User: The target is YgaV, a putative helix-turn-helix transcriptional regulator from Alphaproteobacteria, and the binder is a nanobody. Where do they meet?

Target: MNETDALAAFASISSATRLRILKLLVEAGTNGLSAGEIAAAVGATPSRTSFHLSNMSEAGLVTSSRMARQITYRLDFAVVGALMRYILEDCCKNNPTVRACCVTDGGC

Starting nanobody: QLQLVESGGGLVQAGGSLRLSCTASGSGFWMSWFRQGPGKEREFVAVINVGEGDTYYVDSVKGRFTISRDNAKNTLYLQMNSLKSEDTAVYYCAADGESLDGHSYWGKGTRVTVSS

The predicted pose of the binder on its target:
């Protein structure tokens, strides 16, 4: 993951609504959710929900595919993992204190 | 109550172009286009944030469709180029107010048919 991609991902999840969408899609796993299900869960209109999902998709965090009559949205867990590695390895240079916080029951 | 009236739909050959219009009875709204194709649920096409002007598109129309707004005329546009048969649908204009009353407003739709 390069700096441009990491910045786009950070900017996308620095929104309360988009962070809630991220958490919903983590729970949904490979099954994903429709835009209507996401809209209901975050209390947003169809236009605003589509804006947020498009923002997350352009940042590489979300993918979509047609399942029968509707579009299903899913979190790209590999991209989320790459973002976590970017922070740890590129930004923090594998600092031992930072790394130790990441490995067990929240040792921070 | 916000009223939305779509126009500009019609029959067009694949590879052709069409411009949809949606006239709103007010201003200051988040505005978007959705479409409903045969046997499908209504799906997102494009959205514009009226205040900031940010635009987003569904992947299948990126580079072919352009959403824009004429604030003086309270009119939302969708310029559709390089049309494909899968673009055949009823296109709906949608809006919600800046006041965040939670209410979404929809036009009646305008039909686009792309012949091969």

Model: The site centres on a helical stretch of the target carrying Pro46, Ser47, Arg48, Phe51, Asn55 and Glu58, along with Thr45 and Arg69 in loops and Arg66 on a strand. Numbering is sequential along each chain, with no antibody scheme. Every structure and outcome here is computed, not measured.

User: The first step is Ser32Leu, Asp54Ala and Tyr56Leu in the binder. Ser32 hydrogen-bonds to target Ser47, and Asp54 rests on target Phe51. Tyr56 lies across target Phe51, Ser54, Asn55 and Glu58, hydrogen-bonding to Asn55. Would this give me a better binder?

Model: No, a far worse one is predicted, with no reliable placement on the target. Removing the hydrogen-bonding hydroxyls may contribute.

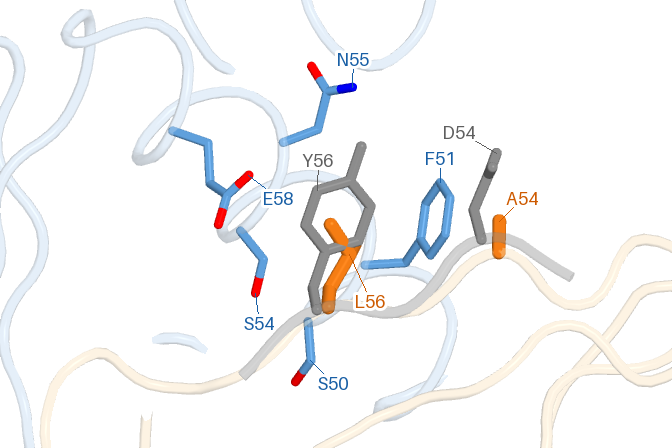
Tyr56Leu and Asp54Ala overlaid on the earlier pose, with old side chains gray, new ones orange, and target residues including Phe51 and Asn55 blue. Throughout, dashed lines are the polar contacts of just the one model drawn; some don't hold up in repeat predictions, and the text doesn't count them.

User: Do Asp54Leu, Tyr56Phe and Ala94Gly improve or spoil the starting design's binding? Ala94 only grazes target Ser47.

Model: They are predicted to spoil it, leaving the pose uncertain. Phenylalanine keeps the ring but cannot hydrogen-bond to target Asn55, one possible cause.

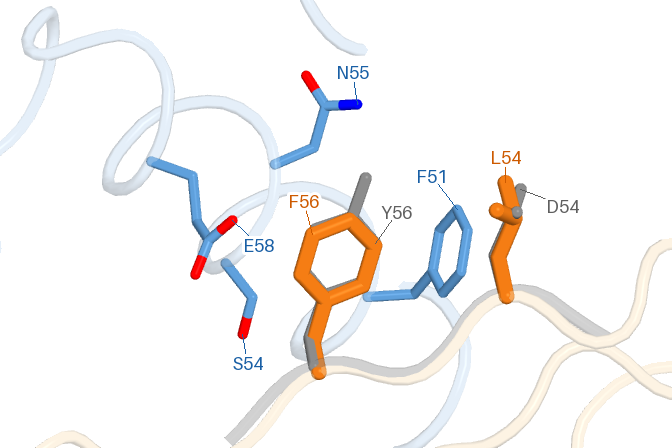
Tyr56Phe and Asp54Leu beside target Phe51, Ser54, Asn55 and Glu58.

User: Binder Asn49 touches target Phe51, while Asp96 hydrogen-bonds to target Thr45 and salt-bridges to Arg48. Are Asn49Ile and Asp96Glu expected to increase affinity?

Model: No; a large decrease is expected, with no settled pose. Glutamate keeps the charge, so its extra length or the branched isoleucine may fit poorly.

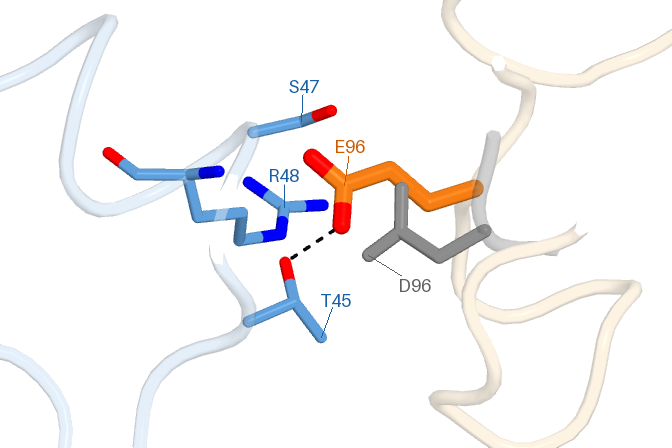
Asp96Glu beside target Thr45, Ser47 and Arg48.

User: Do Ser32Glu and Asp54Gln, at the contacts with target Ser47 and Phe51, reduce the binder's hold?

Model: Yes, the predicted hold is greatly reduced, and no clear interface emerges. Glutamate may be too large for the serine's space.

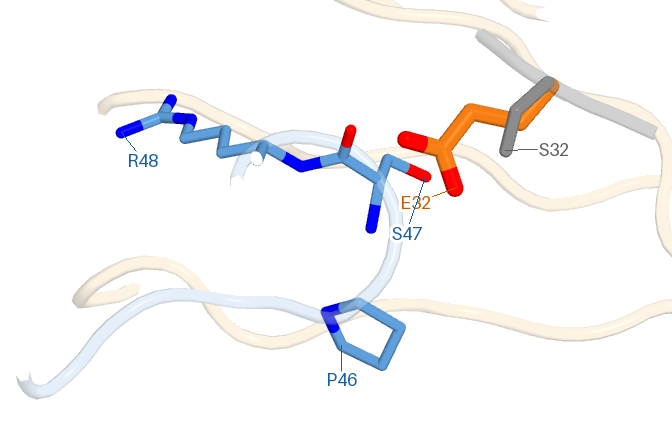
Ser32Glu overlaid on the earlier pose, near target Pro46, Ser47 and Arg48.

User: Binder Trp30 lies against target Arg48 and Phe51, Asp96 pairs with that arginine, and Glu98 has no steady partner. Do Trp30Tyr, Asp96Leu and Glu98Ser improve affinity?

Model: No, computed affinity drops sharply, and the placement is unreliable. Losing the Asp96 salt bridge is a plausible cause, though not an isolated one.

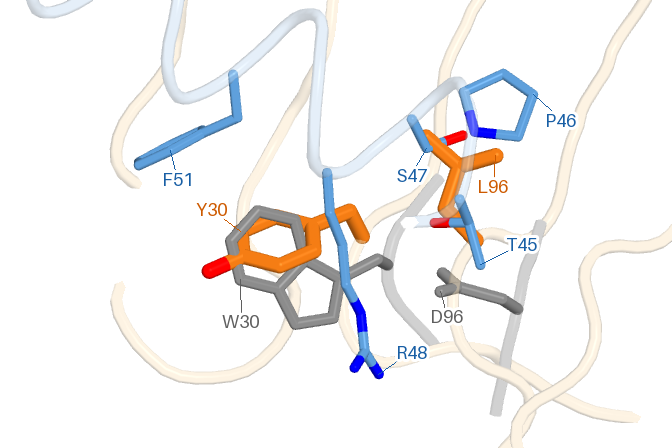
Trp30Tyr and Asp96Leu overlaid on the earlier pose, near target Thr45, Arg48 and Phe51.

User: Binder Val47 and Tyr56 both touch target Phe51, and Gly102 brushes target Thr45. Do Val47Pro, Tyr56Ser and Gly102Ser cost us anything?

Model: Yes, much of the predicted binding is lost, along with a definite pose. Proline may distort the nanobody's strand, and serine covers much less surface than tyrosine.

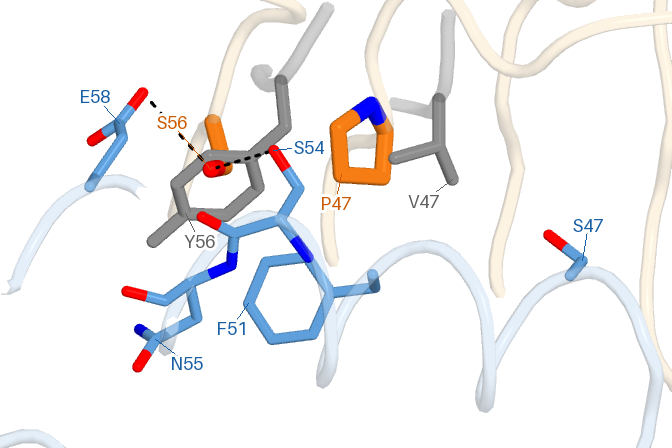
Tyr56Ser and Val47Pro beside target Phe51, Asn55 and Glu58.

User: Would Val47Phe and Asp54Tyr, replacing two neighbours of target Phe51, give me a better binder?

Model: No, a far worse one is predicted, without a dependable pose. Aromatic rings can stack on phenylalanine, but these may crowd it.

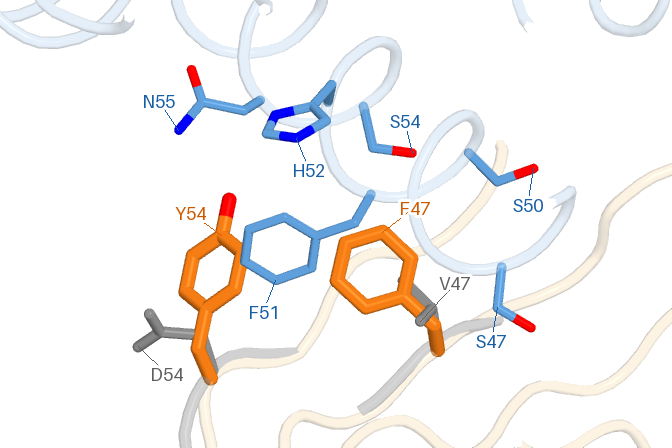
Val47Phe and Asp54Tyr overlaid on the earlier pose, near target Ser50, Phe51 and His52.

User: Binder Asp54 touches target Phe51, and Leu100 leans on target Arg48. Do Asp54Asn and Leu100Asp improve or spoil binding?

Model: They are predicted to improve it, and both enter the best design so far. Asn54 keeps the Phe51 contact, and Asp100 forms a salt bridge with Arg48. The new charge pair could help, as could removing a charge beside the nonpolar ring.

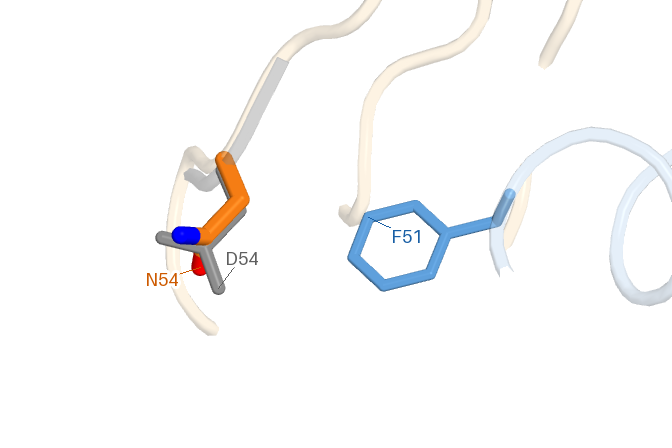
Asp54Asn beside target Phe51.

User: On that design, are Ser32Leu, Tyr56Phe and Ser99Ala expected to increase affinity? Ser32 and Tyr56 hydrogen-bond to target Ser47 and Asn55; Ser99 makes no lasting contact.

Model: No; a large decrease is expected, and the interface is unresolved. The same hydroxyls disappear as in the first step, which may matter again.

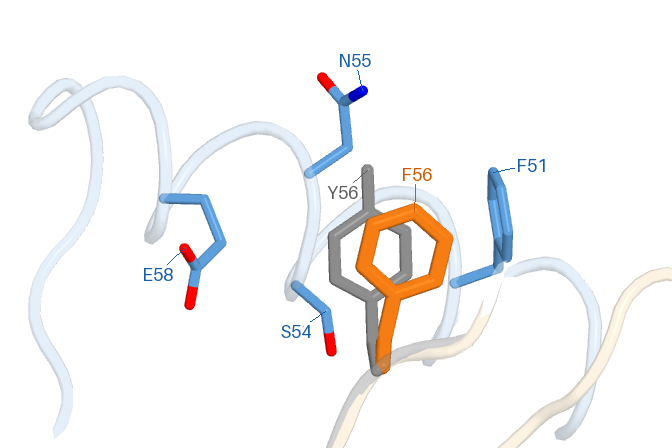
Tyr56Phe overlaid on the earlier pose, near target Phe51 and Asn55.

User: Do Asn49Tyr, Asp96Pro and Ser104Arg reduce the hold? Asn49 touches target Phe51, Asp96 engages target Thr45 and Arg48, and Ser104 rests against that threonine.

Model: Yes, the modelled hold is much weaker, with no trustworthy pose. Removing an acid and adding a positive charge probably suits the area around Arg48 poorly.

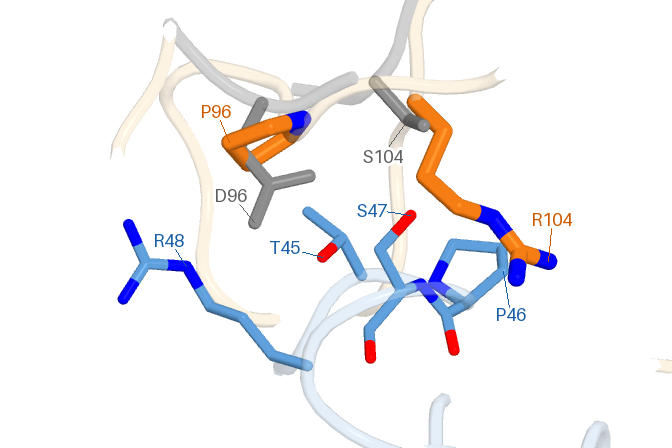
Asp96Pro and Ser104Arg overlaid on the earlier pose, near target Thr45 and Arg48.

User: Do Trp30Leu, Ser32Asp and Gly102Phe improve affinity? Trp30 covers target Arg48 and Phe51, Ser32 bonds to target Ser47, and Gly102 skims target Thr45.

Model: No, predicted affinity drops steeply, and the contacts are uncertain. Losing the broad ring or adding bulk at the small positions could be responsible.

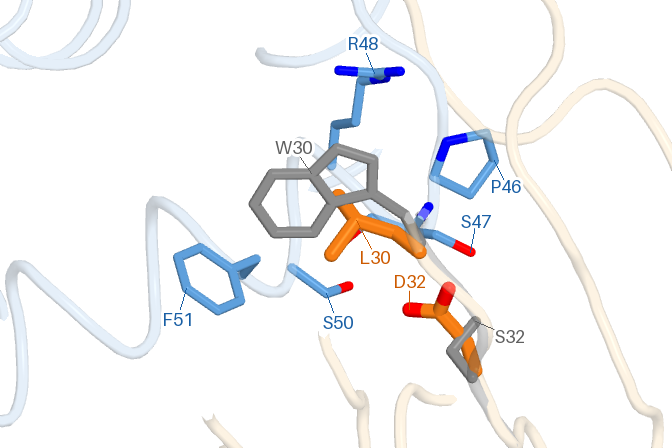
Trp30Leu and Ser32Asp overlaid on the earlier pose, near target Ser47, Arg48 and Phe51.

User: Do Phe29Ala, Trp30Tyr and Tyr56Met cost us anything? Phe29 has no steady contact, Trp30 meets target Arg48 and Phe51, and Tyr56 reaches from target Phe51 to Glu58.

Model: No, the design gains predicted binding, and all three carry forward. Ala29 grazes Arg48, Tyr30 keeps the tryptophan's partners, and both Tyr30 and binder Val47 now touch target Ser47. Met56 retains target Phe51, Ser54 and Asn55 but loses Glu58 and the hydrogen bond. Smaller side chains may let the helix sit closer. Trp30Tyr also appears in the fifth step, so its companions seem to matter.

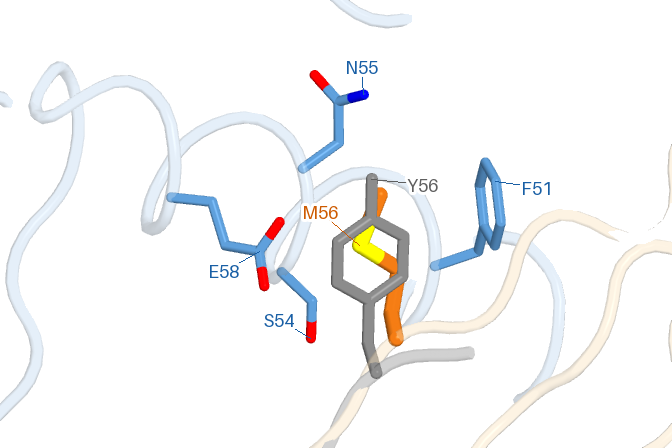
Tyr56Met beside target Phe51, Ser54, Asn55 and Glu58.

User: Would Ala29Asp and Met56Tyr, changing that light touch on target Arg48 and that packing along the helix, give me a better binder than I have now?

Model: Yes, a better one is predicted, and it becomes the best design so far. Asp29 salt-bridges to Arg48, and Tyr56 regains target Glu58 and the hydrogen bond to Asn55, although binder Val47 leaves target Ser47. Either edit could account for the gain.

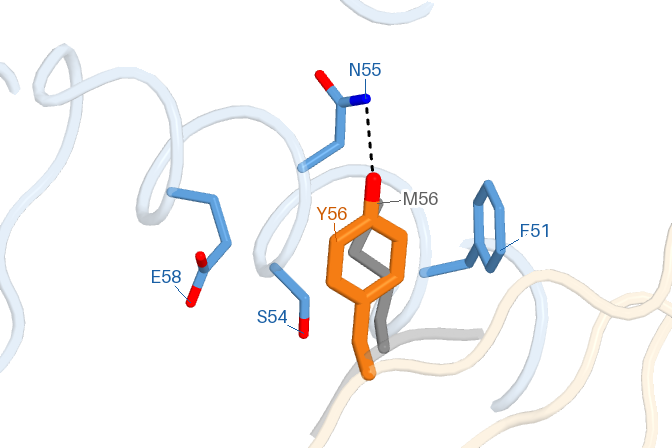
Met56Tyr beside target Phe51, Ser54, Asn55 and Glu58.

User: Binder Val47 still meets target Phe51, while Asp100 now hardly reaches target Arg48. Do Val47Trp and Asp100Tyr improve or spoil binding?

Model: They are predicted to spoil it badly, with no clear placement. Since Asp100 makes so little contact, crowding by tryptophan seems the likelier cause.

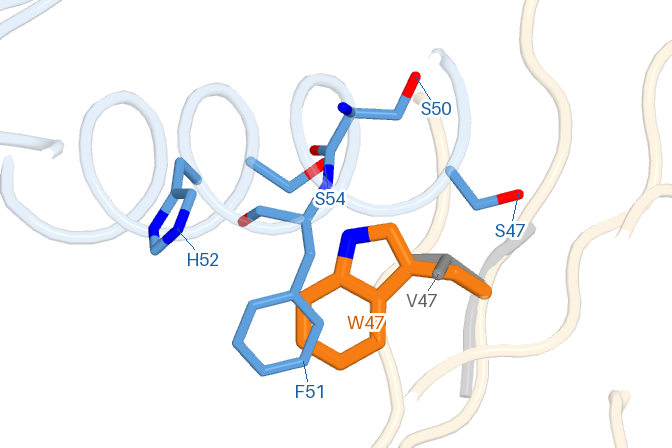
Val47Trp overlaid on the earlier pose, near target Ser50, Phe51 and Ser54.

User: Binder Tyr30 contacts target Ser47, Arg48 and Phe51, and Asp96 contacts target Thr45 and Arg48. Are Tyr30Val and Asp96Trp expected to increase affinity?

Model: No; a large decrease is expected, and the pose is doubtful. Arg48 probably suffers from losing both a neighbouring ring and an opposite charge.

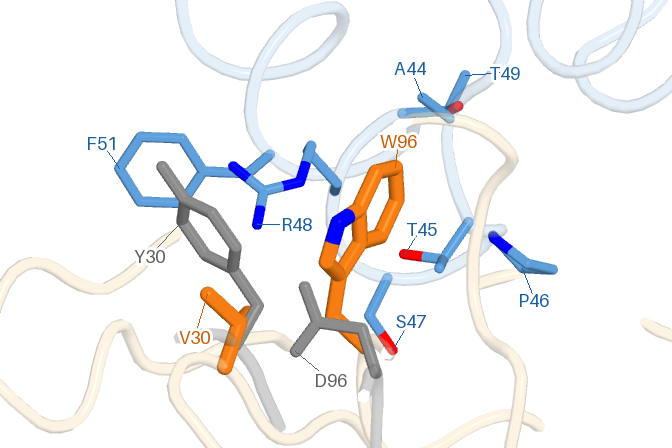
Asp96Trp and Tyr30Val overlaid on the earlier pose, near target Thr45, Arg48 and Phe51.

User: Do Val47Met and Tyr56His, both at positions touching target Phe51, reduce the hold?

Model: Yes, the computed hold is greatly reduced, with no well-defined interface. Methionine may be too long here, and histidine may not span the helix as tyrosine does.

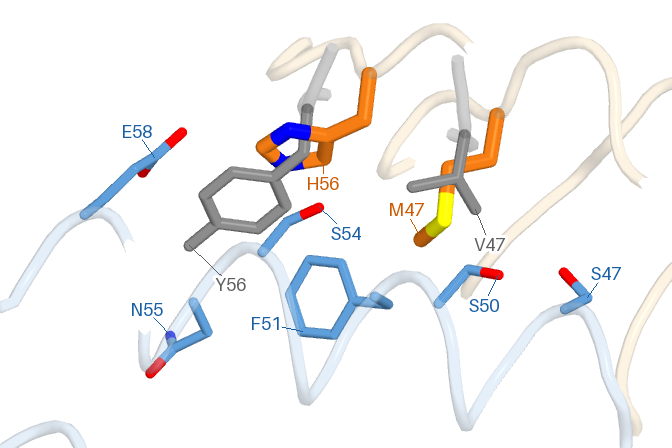
Tyr56His and Val47Met beside target Phe51, Asn55 and Glu58.

User: Binder Asp96 pairs with target Arg48, and Ser104 sits against target Thr45 and Pro46. Do Asp96Phe and Ser104Asp improve affinity?

Model: No, predicted affinity falls a long way, leaving no reliable contacts to inspect. An acid at position 104 apparently cannot replace the one at 96.

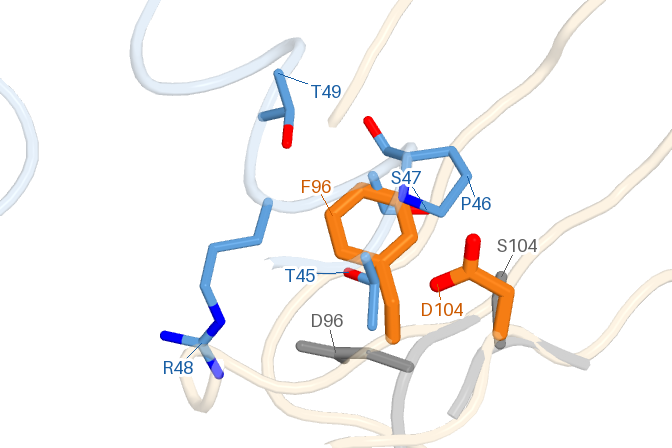
Asp96Phe and Ser104Asp overlaid on the earlier pose, near target Thr45, Pro46 and Arg48.

User: Do Tyr30Phe, His103Tyr and Ser104Asp cost us anything? Tyr30 lies on target Ser47, Arg48 and Phe51, His103 brushes target Thr45, and Ser104 meets target Thr45 and Pro46.

Model: Yes, a great deal of predicted binding is lost, and the placement is uncertain. Tyr30 shows no hydrogen bond to the target, so the contacts offer no clear explanation, though a charge at 104 may be unwelcome.

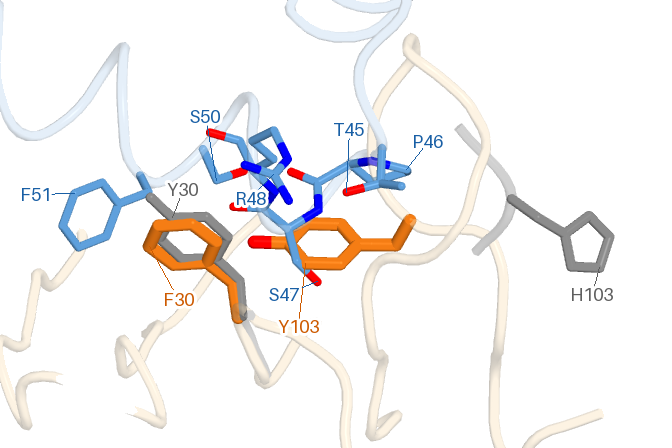
Tyr30Phe and His103Tyr overlaid on the earlier pose, near target Thr45, Arg48 and Phe51.

User: Which variant ranks highest overall?

Model: The one from the thirteenth step, predicted to bind far better than the start. Its net edits are Phe29Asp, Trp30Tyr, Asp54Asn and Leu100Asp.

Final nanobody: QLQLVESGGGLVQAGGSLRLSCTASGSGDYMSWFRQGPGKEREFVAVINVGEGNTYYVDSVKGRFTISRDNAKNTLYLQMNSLKSEDTAVYYCAADGESDDGHSYWGKGTRVTVSS

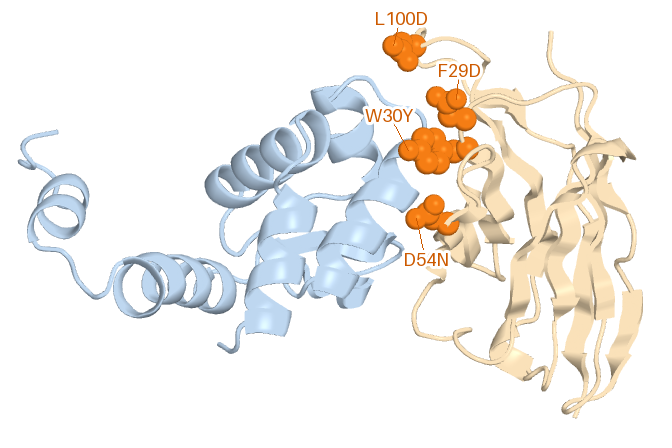
The whole final complex, with the target pale blue, the binder pale orange and side chains that differ from the start as orange spheres.

User: What does this target want from a binder?

Model: The predictions favor acids around target Arg48, supplied by binder Asp29 and Asp96. Around target Phe51, they favor binder Tyr30 and Tyr56 with compact Val47, Asn49 and Asn54. Tyr56 also hydrogen-bonds to target Asn55, although methionine is tolerated there in one combination. Small, polar Ser32 suits target Ser47.

Several contacts persist without being tested: binder Phe34 and Trp106 on target Pro46, binder Phe44 on target Ser50, a backbone hydrogen bond from binder Glu41 to target Arg69, and salt bridges from binder Glu43 and Lys62 to target Arg66 and Glu58, respectively.

The predictions disfavor replacing binder Asp96, enlarging Ser32 or Val47, removing the ring at 30, or placing a charge at 104. Every step combines edits, so these preferences are inferred from patterns across variants.